# A nanobody against the kinase RsbW

The target was the serine/threonine-protein kinase RsbW from Actinomycetes.

Target sequence: MAGERYRLTGFAMPEGLDELHDLLERAAAEDDTVDPTDLMLFETAVIEIASNVVKHGEPAGGVRWRFDLGITDTDLEATLHDDGQEFEGEVDRAMPDLDAEGGRGLALASSMLDELAYAREDDGNVWRMVKHRAERPEEG

Starting nanobody, numbered sequentially along the chain: QLQLVESGGGLVQAGGSMRLSCAASGSVEDYVVGWHRQAPGKQRELVAAINQYMTLYDDSVKGRFTISRDNTKNTVYLQMNSLKVEDTAVYYCARNTPGRPSEWYWGQGTQVTVSS

This is the structural model for those sequences.
Amino acid sequence: MAGERYRLTGFAMPEGLDELHDLLERAAAEDDTVDPTDLMLFETAVIEIASNVVKHGEPAGGVRWRFDLGITDTDLEATLHDDGQEFEGEVDRAMPDLDAEGGRGLALASSMLDELAYAREDDGNVWRMVKHRAERPEEG
Amino acid sequence: QLQLVESGGGLVQAGGSMRLSCAASGSVEDYVVGWHRQAPGKQRELVAAINQYMTLYDDSVKGRFTISRDNTKNTVYLQMNSLKVEDTAVYYCARNTPGRPSEWYWGQGTQVTVSS
Repeated sequence: MAGERYRLTGFAMPEGLDELHDLLERAAAEDDTVDPTDLMLFETAVIEIASNVVKHGEPAGGVRWRFDLGITDTDLEATLHDDGQEFEGEVDRAMPDLDAEGGRGLALASSMLDELAYAREDDGNVWRMVKHRAERPEEG
Repeated sequence: QLQLVESGGGLVQAGGSMRLSCAASGSVEDYVVGWHRQAPGKQRELVAAINQYMTLYDDSVKGRFTISRDNTKNTVYLQMNSLKVEDTAVYYCARNTPGRPSEWYWGQGTQVTVSS
């Protein structure tokens, strides 16, 4: 089955988080085959990553972004592109000592995804997020 | 290792109310916590879930059950109103597992029995 694809462009601002949330809700409403707990984990991780870009983007309100969402038979997948400053942290860590706000959110997002990857490209940052969809139990 | 302890189950008449509690030995604030139930001869099914952004309910309980949390006590609650005989099940609390999102920490469960 071909997957569903969605795109959102805008600025990394609090209002942009609302638009992203609305896109995810619309996608979920249009595809009722997605397990609700998979979707809840995935959306939480997406919003944590996007919030990090909003908090740390410089200048505030000047970072542009593009969000691509794909729903396939096996995966929920997303990429977030932003033209902000290079991210200088670690991805895919066990939960760190969480007195630091930024580190907590990224570690949390990583813990809710099957894949979280970061790359710096010529035109900005790229975040790739994947959650594998739950398989139906085998009939036995 | 995270431990989840459910309490509050028991016997209740149809139309009655009951509140379940899930006490966690660690944080629930930034995680997905759900209540699941398993009736005899049936598969475990999601009843309700909560995280920092949203709540989710199965259609069969919407309007009757309310999930909530107290992050200072690391506790999640399920308020069950207008109970029906078909709500009879073992109710389990579950929280997602960091780094293994297809795996969940599970409690031992609490029996809810609704009599007519």

All structures and effects described here were predicted computationally and, though plausible, have not been verified by experiment.

## CDR3, CDR2 and the target's helices

In round 1, E to Y at position 29 and W to L at position 104 made the nanobody a poorer predicted binder. E29 in CDR1 had no stable partner, whereas W104 in CDR3 had rested on target T37. The variant could not be placed reliably on the target. Leucine may have been too small to replace the indole ring, but the mutations were not tested separately.

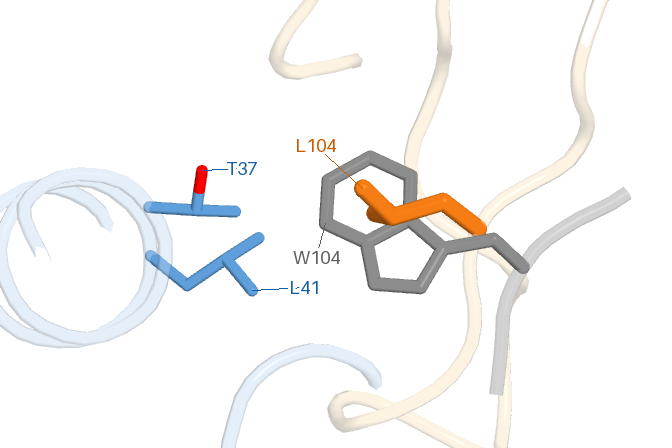
W to L at position 104 near target T37 and L41, with the old side chain gray, the new one orange and target residues blue. These views use one predicted model apiece and draw its polar contacts as dashes; the text counts only contacts that most of the models share.

Round 2, N to D at position 96, was predicted to impair binding. This CDR3 asparagine had lain against target L41, and the variant had no dependable binding mode. Aspartate is nearly the same shape, so the likely cost was placing a charge beside a hydrophobic side chain.

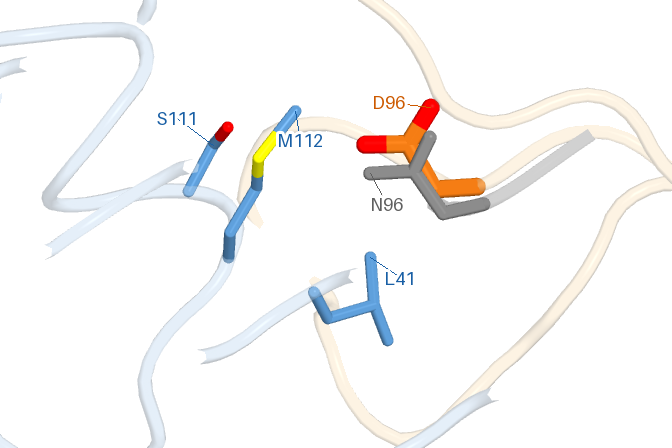
N to D at position 96, overlaid on the earlier pose, with target L41, S111 and M112.

With Y to P at position 53 and S to G at position 102, the round 3 variant was predicted to bind worse. Y53 in CDR2 had covered target T44 and I47 and hydrogen-bonded to E48, while S102 in CDR3 only grazed target K131. No convincing complex emerged. Proline lacks tyrosine's aromatic ring and hydroxyl, though glycine could also have loosened CDR3.

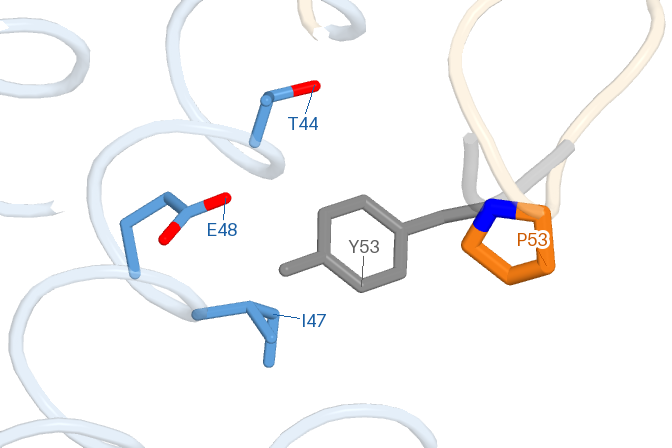
Y to P at position 53, overlaid on the earlier pose, with target T44, I47 and E48.

P to Y at position 101 gave a poorer predicted binder in round 4. The CDR3 proline had nestled against target M112 and K131, but tyrosine left the nanobody's placement uncertain, perhaps because this spot needed a compact, rigid residue. The starting design remained the running best.

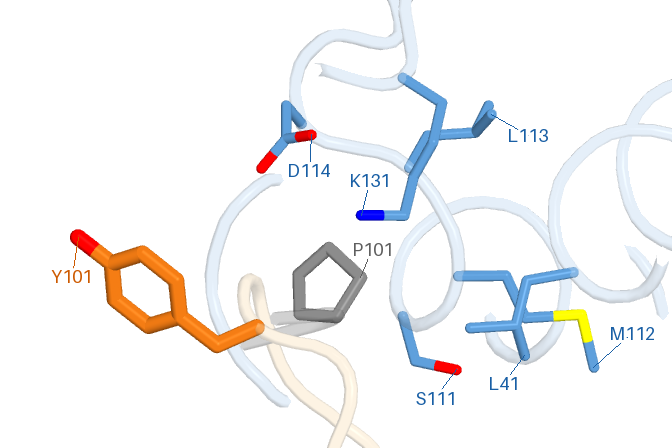
P to Y at position 101, with target M112, L113, D114 and K131.

Round 5 changed M to R at position 54 and was predicted to improve binding greatly. The CDR2 methionine had leaned on target M40 and E43. Arginine kept the contact with target M40, reached E25 and formed a salt bridge with E43. Its long aliphatic stem and positive tip probably suited this boundary between hydrophobic and acidic surface. The variant became the running best.

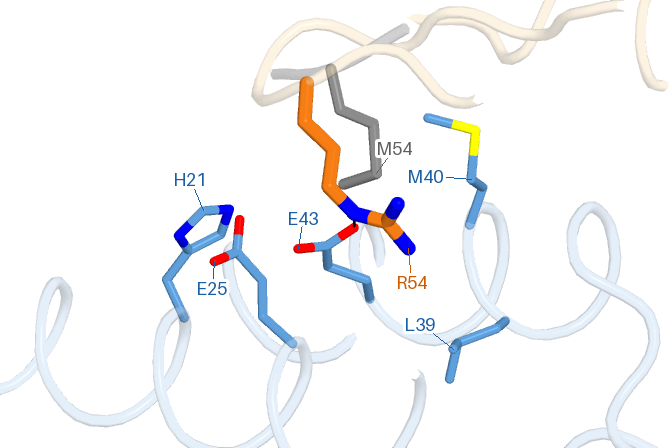
M to R at position 54, with target E25, M40 and E43.

## CDR3 and the surface around target M112

Round 6 combined I to T at position 50 with G to S at position 99, yielding a far poorer predicted binder. Either residue at CDR2 position 50 only brushed target M40. G99, however, had made a backbone-to-backbone hydrogen bond with target S111, whereas serine merely skimmed target M95. Binder W104 also lost its contact with target L41, and binder D30 came near the like-charged target E48. Glycine may have permitted a loop shape that serine disfavored, although neither mutation was isolated.

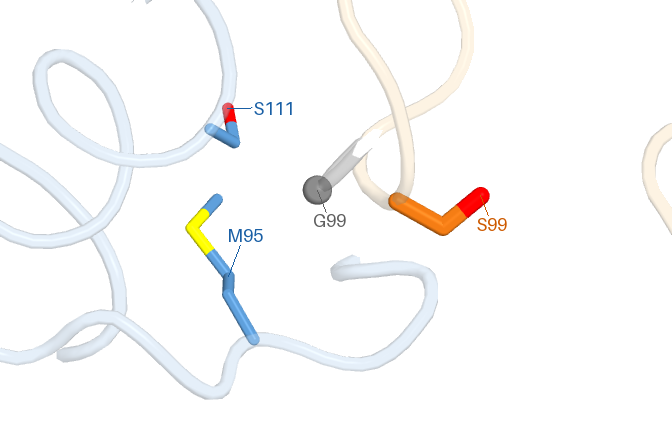
G to S at position 99, with target M95 and S111.

In round 7, N to Y at position 96 and T to S at position 97 were predicted to impair binding. Tyrosine retained target L41 and added M112, while serine gave up threonine's faint contact with target S111. The nanobody shifted, bringing its V32 onto target T44 and its P98 onto target L108 and S111. Meanwhile, binder D30 left target L108, and the hydrogen bonds from binder Y53 and G99 disappeared. The added packing apparently did not repay these losses.

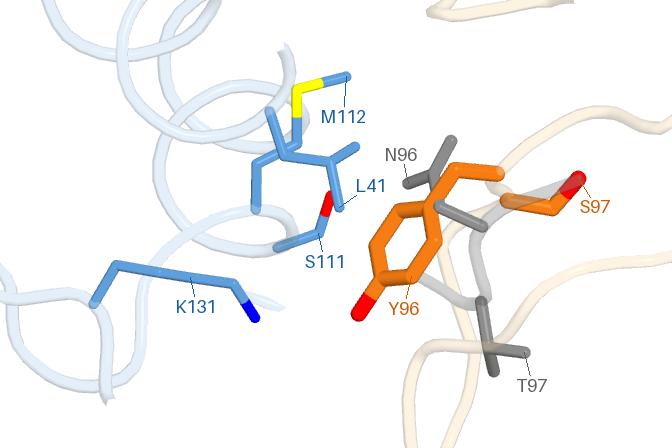
N to Y at position 96 and T to S at position 97, with target L41, S111 and M112.

The round 8 variant, P to H at position 101, was predicted to bind worse. In the running best, proline fitted against target M112, L113, D114 and K131. Histidine kept only a glancing contact with target D114, suggesting that its polar ring could not occupy the same niche.

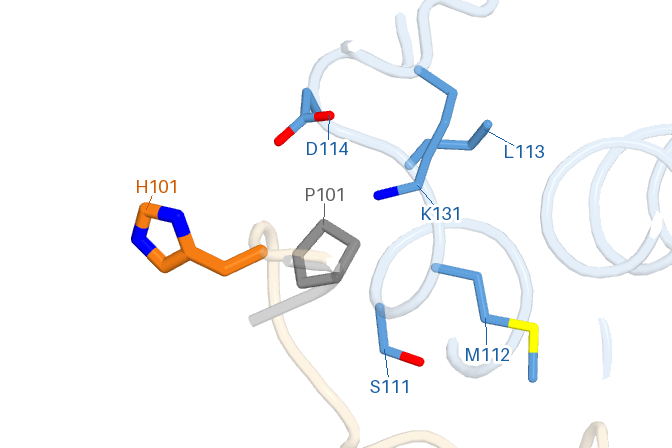
P to H at position 101, with target M112, L113, D114 and K131.

## The rim and the hydrophobic patches

Round 9 introduced E to Y at both positions 29 and 103, and the result was a much poorer predicted binder. Neither glutamate, in CDR1 and CDR3 respectively, had a persistent target contact, and the variant had no reliable pose. The contacts did not explain this result.

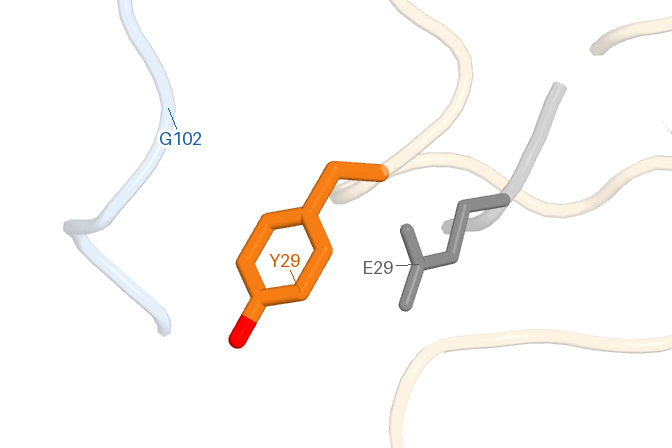
E to Y at position 29, with target G102.

E to N at position 29 and A to W at position 49, paired in round 10, were predicted to impair binding severely. A49 in CDR2 had just reached target M40, and the new complex could not be modelled with confidence. Tryptophan may have overfilled the space beside that methionine, though the mutation at position 29 could have contributed.

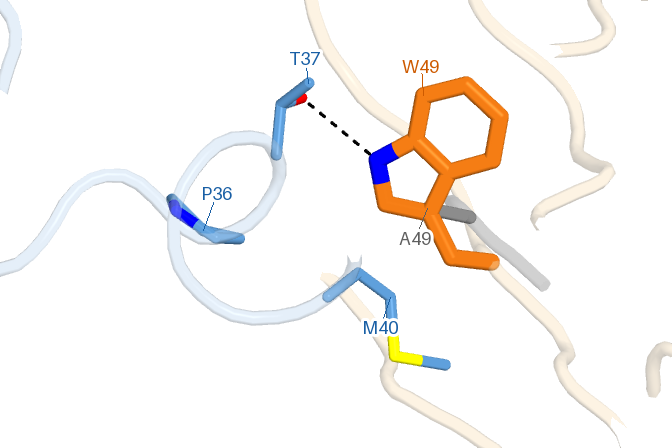
A to W at position 49, with target P36, T37 and M40.

Round 11 brought V to F at position 32 and W to Y at position 104, and this variant was predicted to bind far worse. V32 in CDR1 had sat on target M40 and L41, and binder W104 on target T37 and L41. With both altered, no clear pose remained, possibly because this hydrophobic patch required matching shapes as well as nonpolar surface.

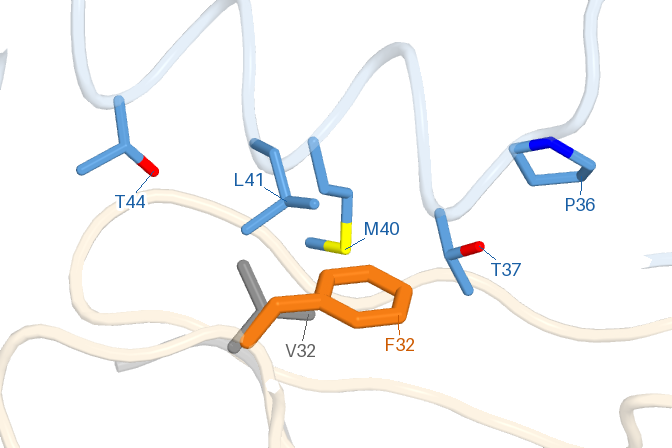
V to F at position 32, overlaid on the earlier pose, with target M40 and L41.

In round 12, S to G at position 27 with W to Y at position 104 produced a far poorer predicted binder. Its placement was again uncertain. Since S27 in CDR1 had no lasting contact, loss of the broad tryptophan ring over target T37 and L41 seemed the likelier cause, although position 104 was never mutated alone.

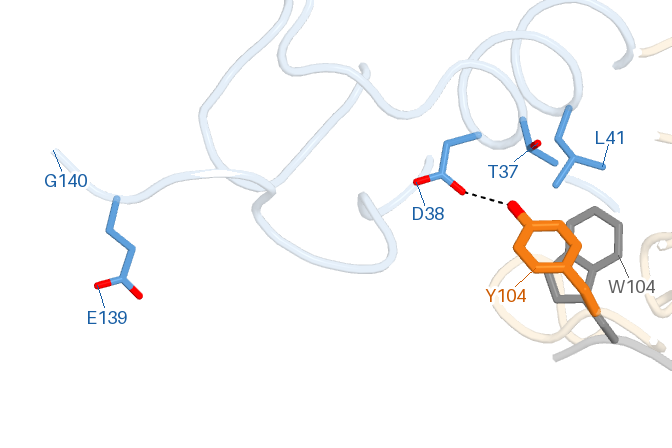
W to Y at position 104, with target T37, D38 and L41.

Round 13, P to L at position 101, was predicted to impair binding sharply. Proline's contacts with target M112, L113, D114 and K131 dwindled to a light touch on D114. Taken with tyrosine and histidine, this suggested that proline's shape and backbone constraint mattered more than hydrophobicity. The round 5 design was still the running best.

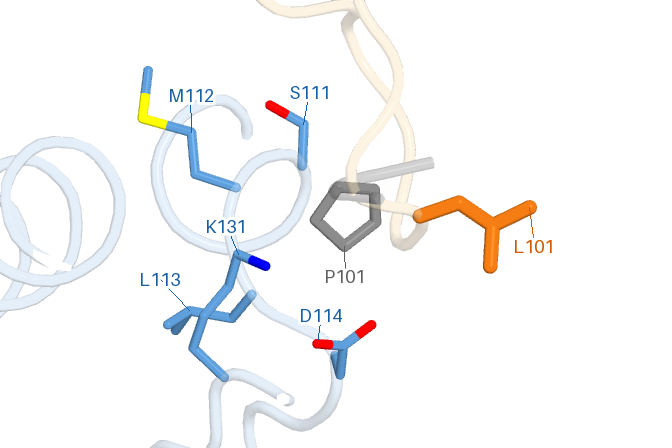
P to L at position 101, with target M112, L113, D114 and K131.

## CDR1 at target R104 and CDR2 near target M40

Round 14 paired D to Y at position 30 with I to M at position 50, giving a better predicted binder. D30 had formed a salt bridge with target R104 and touched L108. Tyrosine gave up the charge pair and lay against both, as an aromatic ring can with arginine and leucine. Binder position 50 still only brushed target M40, so the contacts hinted at tyrosine without isolating its effect. Both mutations entered the running best.

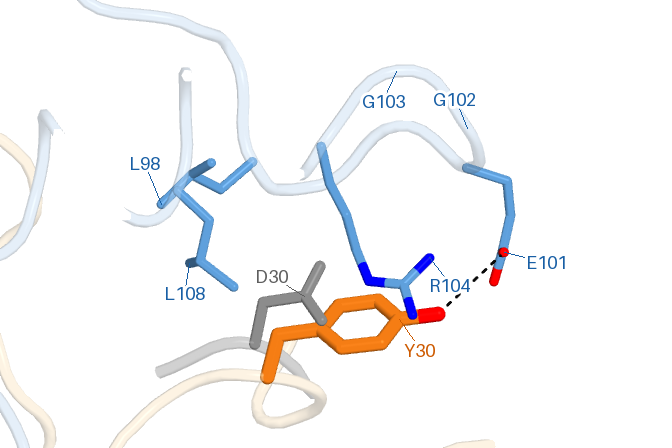
D to Y at position 30, with target L98, R104 and L108.

L to Y at position 56, in round 15, was predicted to improve binding and was carried forward. The CDR2 leucine had contacted target P36 and M40, whereas tyrosine met only P36. Binder V32 gained target T37, while binder Y53 lost target T44 and its hydrogen bond to E48. Aromatic rings often stack well on proline, which may have helped, but these mixed changes did not fully explain the gain.

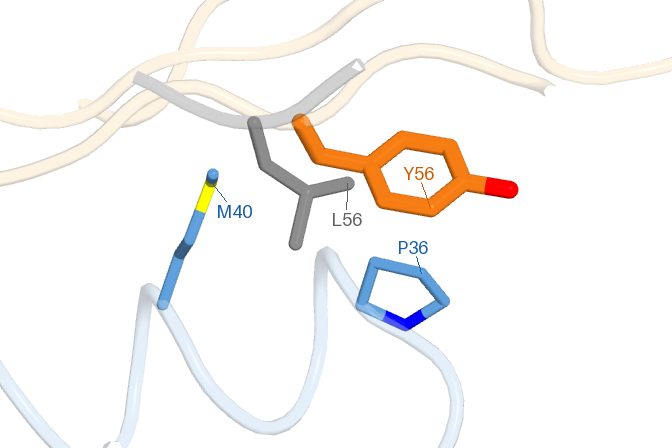
L to Y at position 56, with target P36 and M40.

In round 16, M to R at position 50 left predicted binding about the same. Both side chains made only marginal contact with target M40, so the added charge presumably had little to act on. The running best kept methionine.

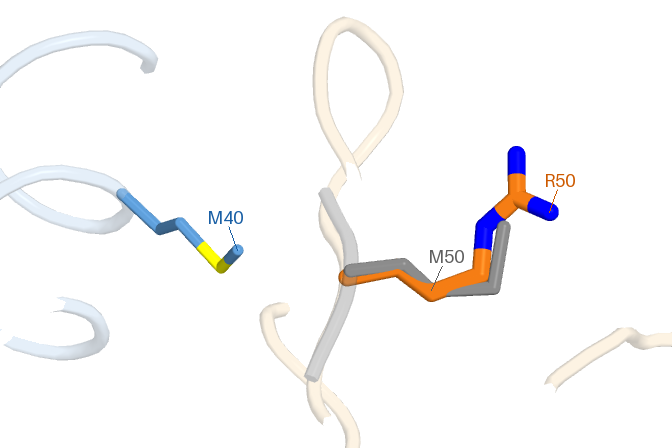
M to R at position 50, with target M40.

## The whole interface

The best design overall came from round 15 and was a far better predicted binder than the start, with a confidently modelled interface. It carried Y30, M50, R54 and Y56.

Final sequence: QLQLVESGGGLVQAGGSMRLSCAASGSVEYYVVGWHRQAPGKQRELVAAMNQYRTYYDDSVKGRFTISRDNTKNTVYLQMNSLKVEDTAVYYCARNTPGRPSEWYWGQGTQVTVSS

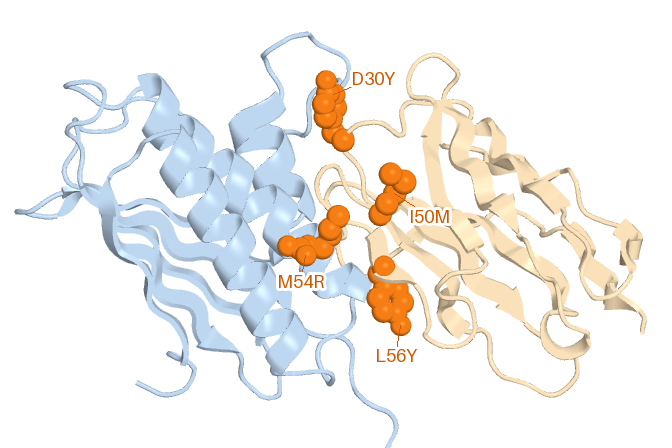
The final complex, with the target pale blue, the binder pale orange and side chains that differ from the start as orange spheres.

The predictions favored a binder that covered target P36, T37, M40 and L41 with closely fitting side chains: small V32 and A49, hydrophobic framework L46, neutral N96, and aromatic Y56 and W104. Beside this patch, they favored a long, positive residue at position 54 to pair with target E43, which also accepted a hydrogen bond from binder N51. Tyrosines extended the packing, with binder Y53 on target H21, E43 and I47, binder Y30 on target R104 and L108, and binder Y31 on target L98. In CDR3, the preference was for G99, bonded to the backbone of target S111, and P101, seated among target M112, L113, D114 and K131.

The predictions argued against a negative charge at binder position 96 and larger residues at 101. Less certainly, because the mutations came in pairs, they also disfavored added bulk at 32, 49 or 96, proline at 53, and replacement of the binder's E29, G99 or W104.